Side-chain preferences of a nanobody against a GNAT family protein

A helical phenylalanine, with leucines nearby, is the most distinctive residue of the site studied here on a GNAT family protein from Paenibacillaceae. The binder is a nanobody, numbered sequentially along its chain rather than by an antibody scheme. All structures are predicted, and every judgement of binding is computed from their interfaces rather than measured.

Target sequence: MLGQGYGREALSLLQKFAFETLNLNRLELEVYDFNERGRRCYASCGFKEEGRLRQKMFKNGKYCDVIVMSVLAEEYRANQK

Starting nanobody: QVQLQESGGGSVQAGGSLKLSCAASGRTFSIYLMGWFRQAPGQDREFVATIDRDGKTYYADSVKGRFTISRDNAKNTGYLQMNSLKPEDTAVYYCAALTSGGPGSNYLRLYWGQGTQVTVSS

Folding the sequences together gives this model.
């Protein structure tokens, strides 16, 4: 299953740095609308979809949307179990 | 806004060395953390190494003593020196960065590079 997932452990490490070391309120990222596996992986790590940027990118011969996903510090702390 | 481009991948024999580079371009805000992650066929992406703005480093146990991460803040470029390579190091290596969202922002943005293939033959 190549290219699937960005690794829950890898994303957890990045979240830990953002929220525990830098003490900022939110971490966000963008993902192409057609990258369903990436979107599911981020969702499984607590990222929530909060926006869609219509036809922002031209990829593989067509325009695609960009999905904005994010996680808040309070959500991160609630999920530390 | 920010694009990460990896380079330096390739094929080497076990015991060999490679040096990966990750150049950040575009609208450059502060890069708080640069890191390297890797994904072998059939596996999830796993942590390899990170380096913060102050030069503090952290490594996965499987690469300690063999890999060295560094960064050049003036060039917005990170590096991964990989020595004593083993077939188990074969993977696509991805650069990652946590950057500020902009002046006055209270959030971070996560960026990934496109990946560069590293193949280590026995």
């Amino acid at each position: 299953m190549l290219g699937q997932g960005y690794g829950r452990e890898a994303l957890s490490l990045l979240q830990k740095f953002a929220f525990e070391t830098l003490n900022l309120n939110r971490l966000e990222l963008e993902v192409y609308d057609f990258n369903e596996r990436g979107r599911r992986c981020y969702a499984s790590c607590g990222f929530k979809e909060e926006g869609r940027l219509r036809q922002k990118m031209f990829k593989n011969g067509k325009y695609c949307d960009v999905i904005v996903m994010s996680v808040l510090a309070e959500e991160y702390r609630a999920n530390q179990k | 806004q920010v694009q990460l481009q990896e380079s330096g991948g390739g094929s080497v024999q076990a015991g060999g060395s490679l040096k990966l580079s990750c150049a950040a371009s575009g609208r450059t805000f502060s890069i708080y953390l640069m890191g390297w992650f890797r994904q072998a066929p059939g596996q999830d992406r796993e942590f390899v190494a990170t380096i913060d703005r102050d030069g503090k480093t952290y490594y996965a146990d499987s690469v300690k003593g063999r890999f060295t991460i560094s960064r050049d803040n003036a060039k917005n470029t990170g590096y991964l020196q990989m020595n004593s390579l083993k077939p188990e190091d074969t993977a696509v290596y991805y650069c990652a960065a946590l950057t500020s969202g902009g002046p006055g922002s209270n959030y971070l943005r996560l960026y990934w590079g496109q990946g560069t293939q590293v193949t280590v033959s026995s």

The phenylalanine is the target's Phe17. In the starting model, the nanobody's CDR1, CDR2 and CDR3 loops all touch it, framework residues cover the target's Ala10, Leu13 and Leu14, and CDR3 forms backbone hydrogen bonds with the target strand bearing Arg26 and Glu28.

The first variant, D54N, replaces a CDR2 aspartate that has no stable contact with the target. It is predicted to be advantageous and becomes the best design so far. Asn54 makes no lasting contact either, although the binder's Asp44 gains a hydrogen bond to the backbone of the target's Gly7. Any benefit from removing the charge seems to be indirect.

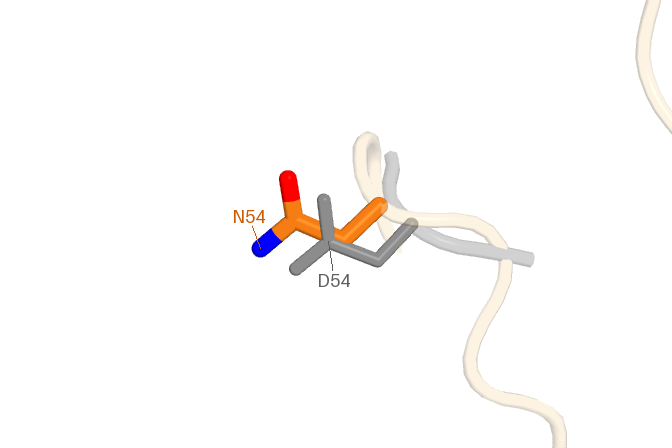
The D54N substitution, with the old side chain in gray and the new in orange; target residues, blue in the close-ups, are too distant to appear here. Dashes in these pictures mark polar contacts in a single prediction; the text goes by what most predictions agree on, which may be fewer bonds.

In CDR3, L108H alters a leucine that lies against the target's Ala18, Leu22 and Leu24 and forms backbone hydrogen bonds with Arg26 and Glu28. The substitution is predicted to be damaging and is dropped. Histidine keeps only the Leu24 contact and the Glu28 bond, suggesting that a polar ring fits this hydrophobic patch less well than leucine.

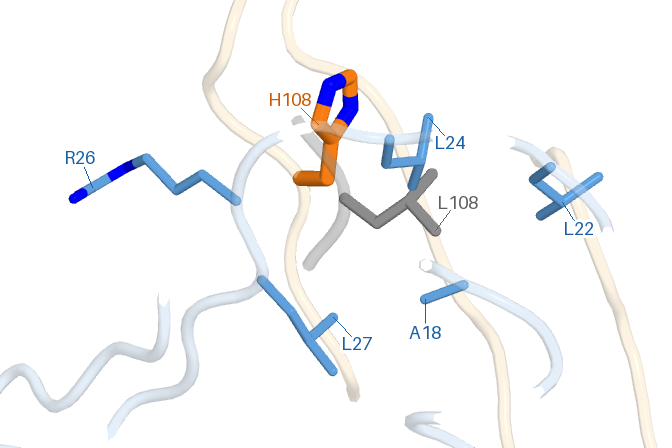
L108H beside the target's Ala18, Leu22, Leu24 and Arg26.

Y58E exchanges a CDR2 tyrosine that does not consistently reach the target. Predicted to be strongly advantageous, it joins D54N in the best design so far. Glu58 also stays clear of the target. Elsewhere, the binder's Gln39 gains a hydrogen bond to the backbone of the target's Gly5, and its Leu108 loses touch with the target's Leu22. These changes do not readily explain so large a gain.

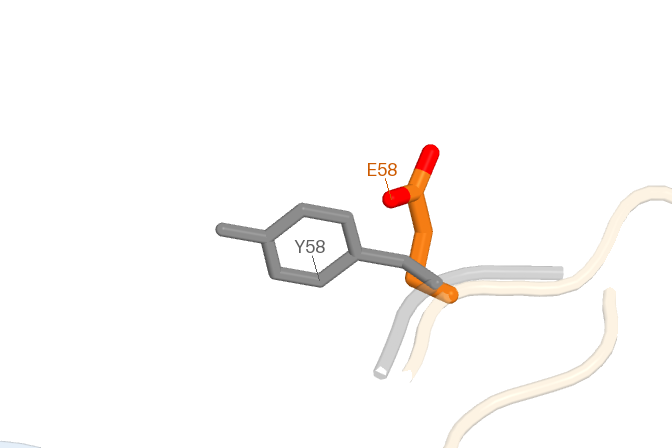
Y58E, with no target residue near enough to be drawn.

L108F puts phenylalanine in place of the CDR3 leucine, which now rests on the target's Ala18 and Leu24. The result is predicted to be severely damaging, and leucine stays. Phe108 preserves those contacts and the backbone bonds and even reaches the target's Leu22, so lost contacts are not the explanation. A rigid, flat ring may simply be the wrong shape.

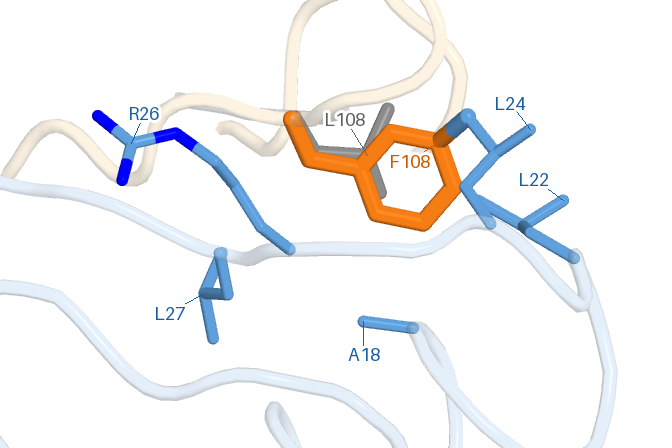
L108F with the target's Ala18, Leu22 and Leu24.

Y107F removes the hydroxyl from the neighbouring CDR3 tyrosine, which lies across the target's Arg26 and Glu28. This is predicted to be tolerated, with essentially no change, and is not adopted. Phenylalanine touches the same residues, which implies that the hydroxyl contributes little.

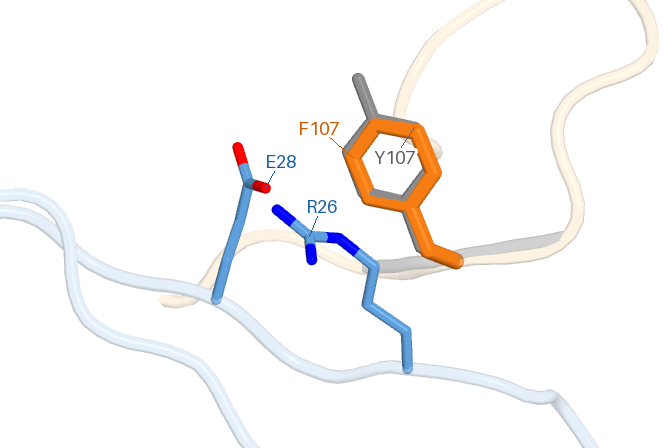
Y107F next to the target's Arg26 and Glu28.

Further along CDR3, L110M changes a leucine that contacts the target's Leu14 and Leu29 and bonds through its backbone to Glu28. Methionine is predicted to be tolerated but no better, so leucine is retained. Met110 keeps these interactions and adds the target's Leu11 and Leu27. A flexible hydrophobic chain can apparently fill the same space between helix and strand, without profiting from its extra reach.

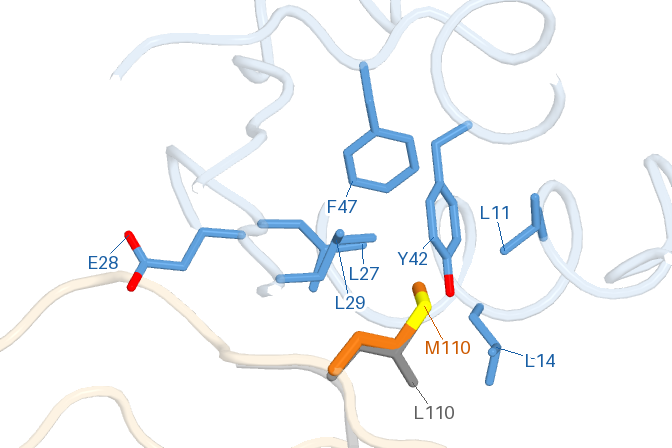
L110M among the target's Leu11, Leu14, Leu27 and Leu29.

L33D introduces a charge in CDR1, where leucine sits against the target's Phe17. The variant is rejected, as it is predicted to be highly damaging. No reliable binding arrangement emerges, so its contacts cannot be described. Plausibly, a short carboxylate cannot replace leucine's fit against the aromatic ring and is costly to remove from water.

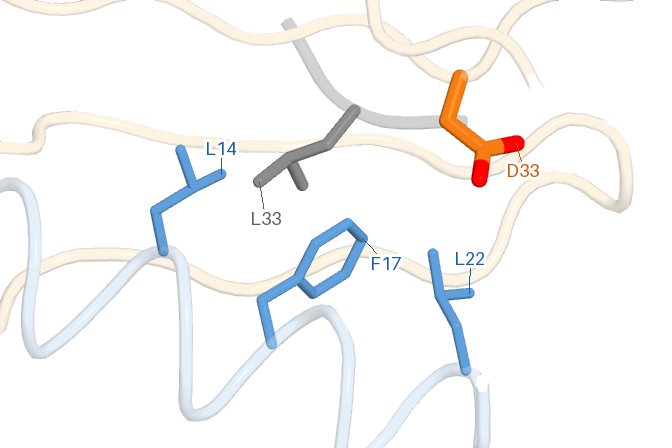
L33D near the target's Leu14, Phe17 and Leu22.

L33F instead gives the same Phe17-facing position an aromatic side chain. This is also predicted to be severely damaging and is discarded. Phe33 still meets the target's Phe17 and additionally touches Leu14. The contacts offer no clear cause, although the space may suit leucine's size and shape better than a ring.

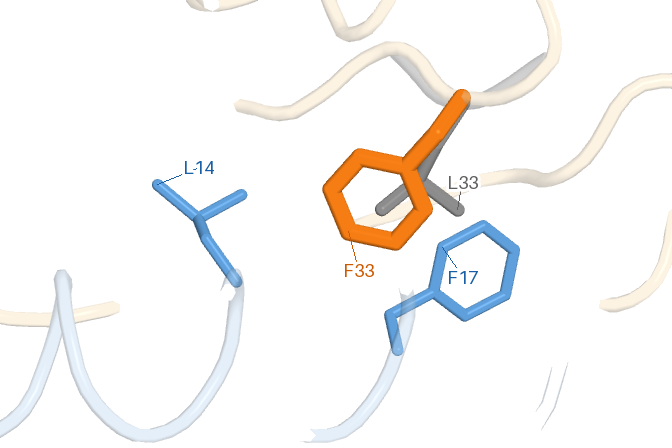
L33F with the target's Leu14 and Phe17.

The adjacent substitution, Y32D, replaces a CDR1 tyrosine resting on the target's Leu22. Aspartate is predicted to be advantageous, and the best design so far now carries it alongside Asn54 and Glu58. Asp32 maintains the Leu22 contact. The binder's Arg45 takes over from its Gln39 in bonding to the backbone of the target's Gly5, and its Asn106 gains a backbone bond with the target's Arg26. Since aspartate has no particular attraction to leucine, the gain may reflect a small resettling of the interface.

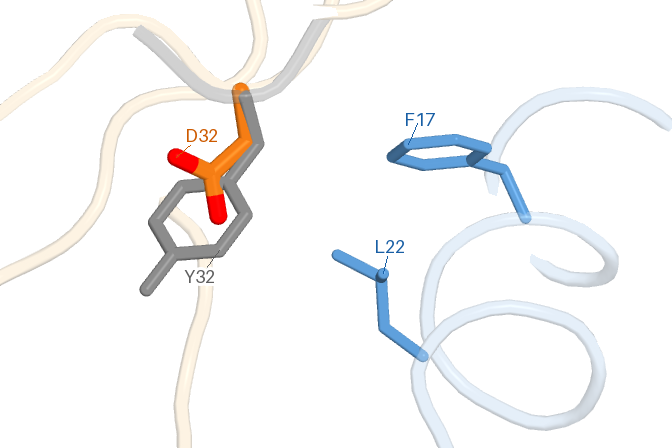
Y32D beside the target's Phe17 and Leu22.

L110D places aspartate at the CDR3 position that contacts the target's Leu14, Leu29 and Glu28. A heavily damaging effect is predicted, and the substitution is set aside. The nanobody shifts on the target, and Asp110 gives up those partners to touch and hydrogen-bond with the target's Tyr6. The hydrophobic recess probably cannot accommodate a charge.

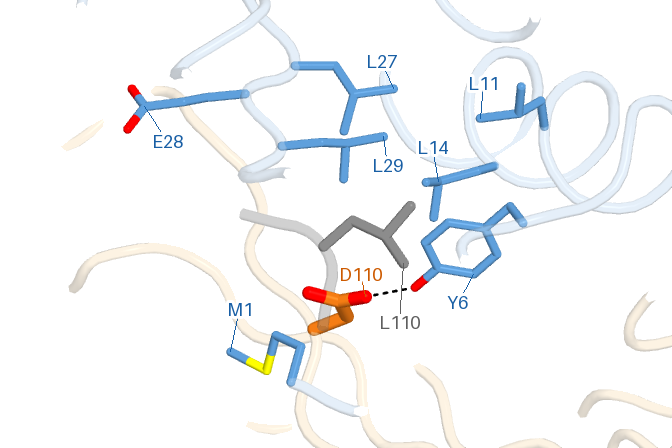
L110D with the target's Tyr6, Leu14, Glu28 and Leu29.

L108Y tests tyrosine in place of the CDR3 leucine, which at this stage touches the target's Phe17, Ala18, Leu22 and Leu24. It is predicted to be very damaging and is not kept. Tyr108 retains the backbone bonds but loses Phe17, while the binder's Leu98 loses the target's Leu14 and Phe17. Together with histidine and phenylalanine, this suggests that rings fit poorly here, whatever their polarity.

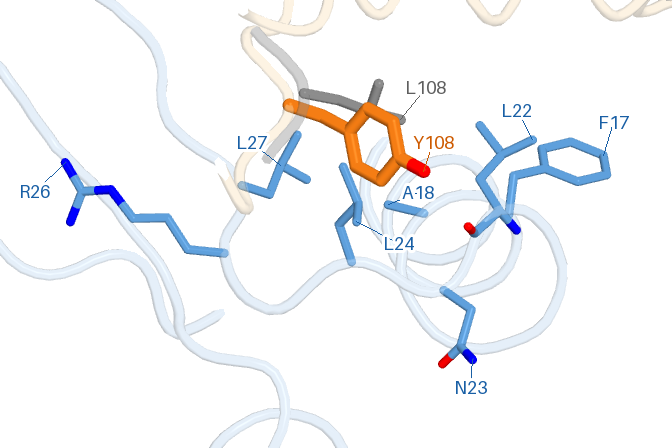
L108Y amid the target's Phe17, Ala18, Leu22 and Leu24.

L98Y enlarges that other CDR3 leucine, Leu98, which lies on the target's Leu14 and Phe17. The change is predicted to be severely damaging, so the best design so far stands. The complex cannot be modelled with confidence; a bulky, hydroxyl-bearing ring may be too much for this central position.

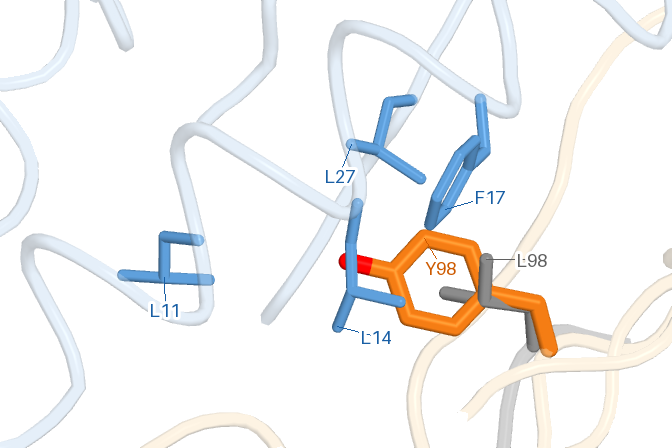
L98Y near the target's Leu11, Leu14, Phe17 and Leu27.

With L110P, proline replaces the leucine that meets the target's Leu14 and Leu29 and pairs with the Glu28 backbone. Proline is predicted to be highly damaging and is rejected. Again no dependable placement is found. Proline lacks both leucine's reach and a backbone amide hydrogen, so it would probably compromise the packing and the strand pairing together.

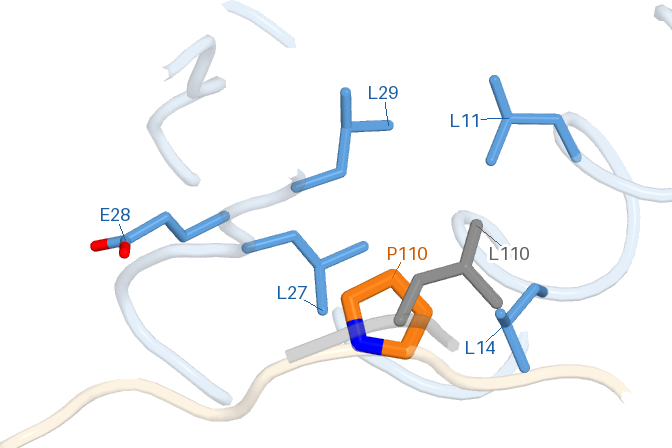
L110P with the target's Leu14, Glu28 and Leu29.

L33Y returns to the CDR1 leucine against the target's Phe17. Tyrosine is predicted to be strongly damaging there and is not carried forward. Tyr33 touches the target's Phe17 and Leu22, but the binder's Asp32 loses Leu22. Further away, the binder's Asp44 loses its bond to the backbone of the target's Arg8 and approaches the like-charged Glu9. The larger side chain may disturb how the whole nanobody sits.

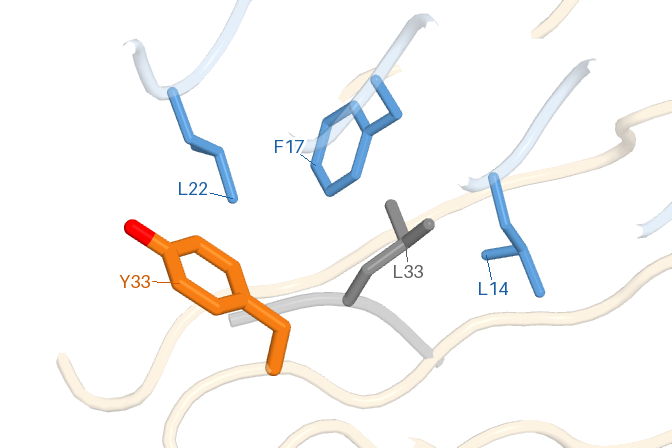
L33Y beside the target's Leu14, Phe17 and Leu22.

Y107N shortens the CDR3 tyrosine spanning the target's Arg26 and Glu28. The prediction is that this is damaging, and tyrosine remains. Asn107 keeps both contacts and adds a hydrogen bond to Arg26, but the binder's Leu108 parts from the target's Phe17. Given that phenylalanine is tolerated, a broad ring over these long side chains seems more useful than an extra hydrogen bond.

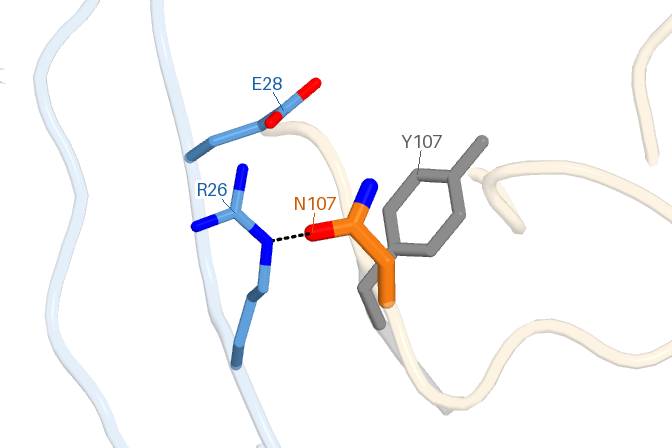
Y107N against the target's Arg26 and Glu28.

L110A trims the leucine contacting the target's Leu14 and Leu29 to a methyl group. This is predicted to be severely damaging and is discarded. The backbone bond to the target's Glu28 survives while both side-chain contacts vanish, suggesting that strand pairing cannot compensate for an unfilled recess.

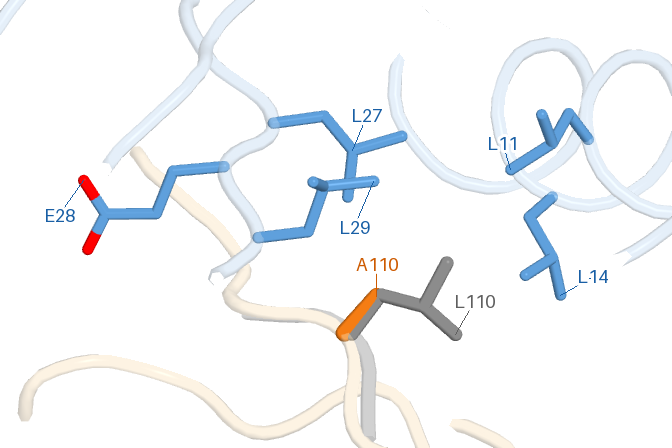
L110A with the target's Leu14, Leu27, Glu28 and Leu29.

L110V shortens the same leucine, between the target's Leu14 and Leu29, by a single carbon. It too is predicted to be highly damaging and is not adopted. Val110 keeps the target's Leu14 and the Glu28 bond, but touches Leu27 in place of Leu29. Of the residues modelled here, only leucine and methionine are seen to reach Leu29, so length appears to matter as well as hydrophobicity.

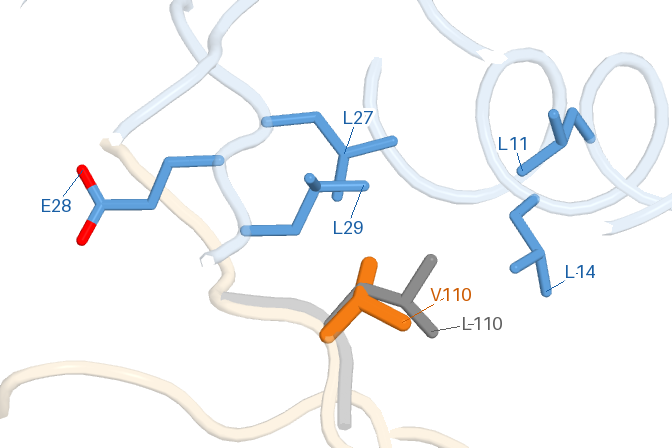
L110V among the target's Leu14, Leu27, Glu28 and Leu29.

The best design overall combines Y32D, D54N and Y58E. Its interface is modelled with confidence, and it is predicted to bind far better than the starting nanobody.

Final nanobody: QVQLQESGGGSVQAGGSLKLSCAASGRTFSIDLMGWFRQAPGQDREFVATIDRNGKTEYADSVKGRFTISRDNAKNTGYLQMNSLKPEDTAVYYCAALTSGGPGSNYLRLYWGQGTQVTVSS

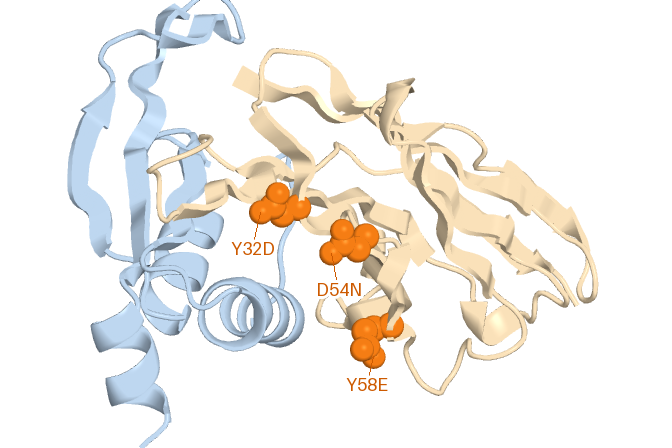
The final complex, with the target in pale blue, the nanobody in pale orange and the substituted side chains as orange spheres.

For this target, the predictions favor aliphatic side chains of closely matched size over the hydrophobic surface, together with a CDR3 backbone paired to the strand. Binder positions 33 and 98 are best left as leucine against the target's Phe17, as is position 108 against Ala18, Leu22 and Leu24. Position 110 needs leucine or methionine to span the target's Leu14 and Leu29, and position 107 prefers an aromatic ring over the target's Arg26 and Glu28. The binder's Arg109, in salt bridges with the target's Glu28 and Glu30, and its framework Phe37, Phe47 and Trp112 also support the modelled interface, but remain untested.

The substitutions to avoid are rings at binder positions 33, 98 and 108, aspartate at 33 or 110, proline or short side chains at 110, and asparagine at 107, even where they add contacts. The predicted gains lie at the edge of the interface or outside it, in the binder's Asp32, Asn54 and Glu58, for reasons that direct contacts leave largely unexplained.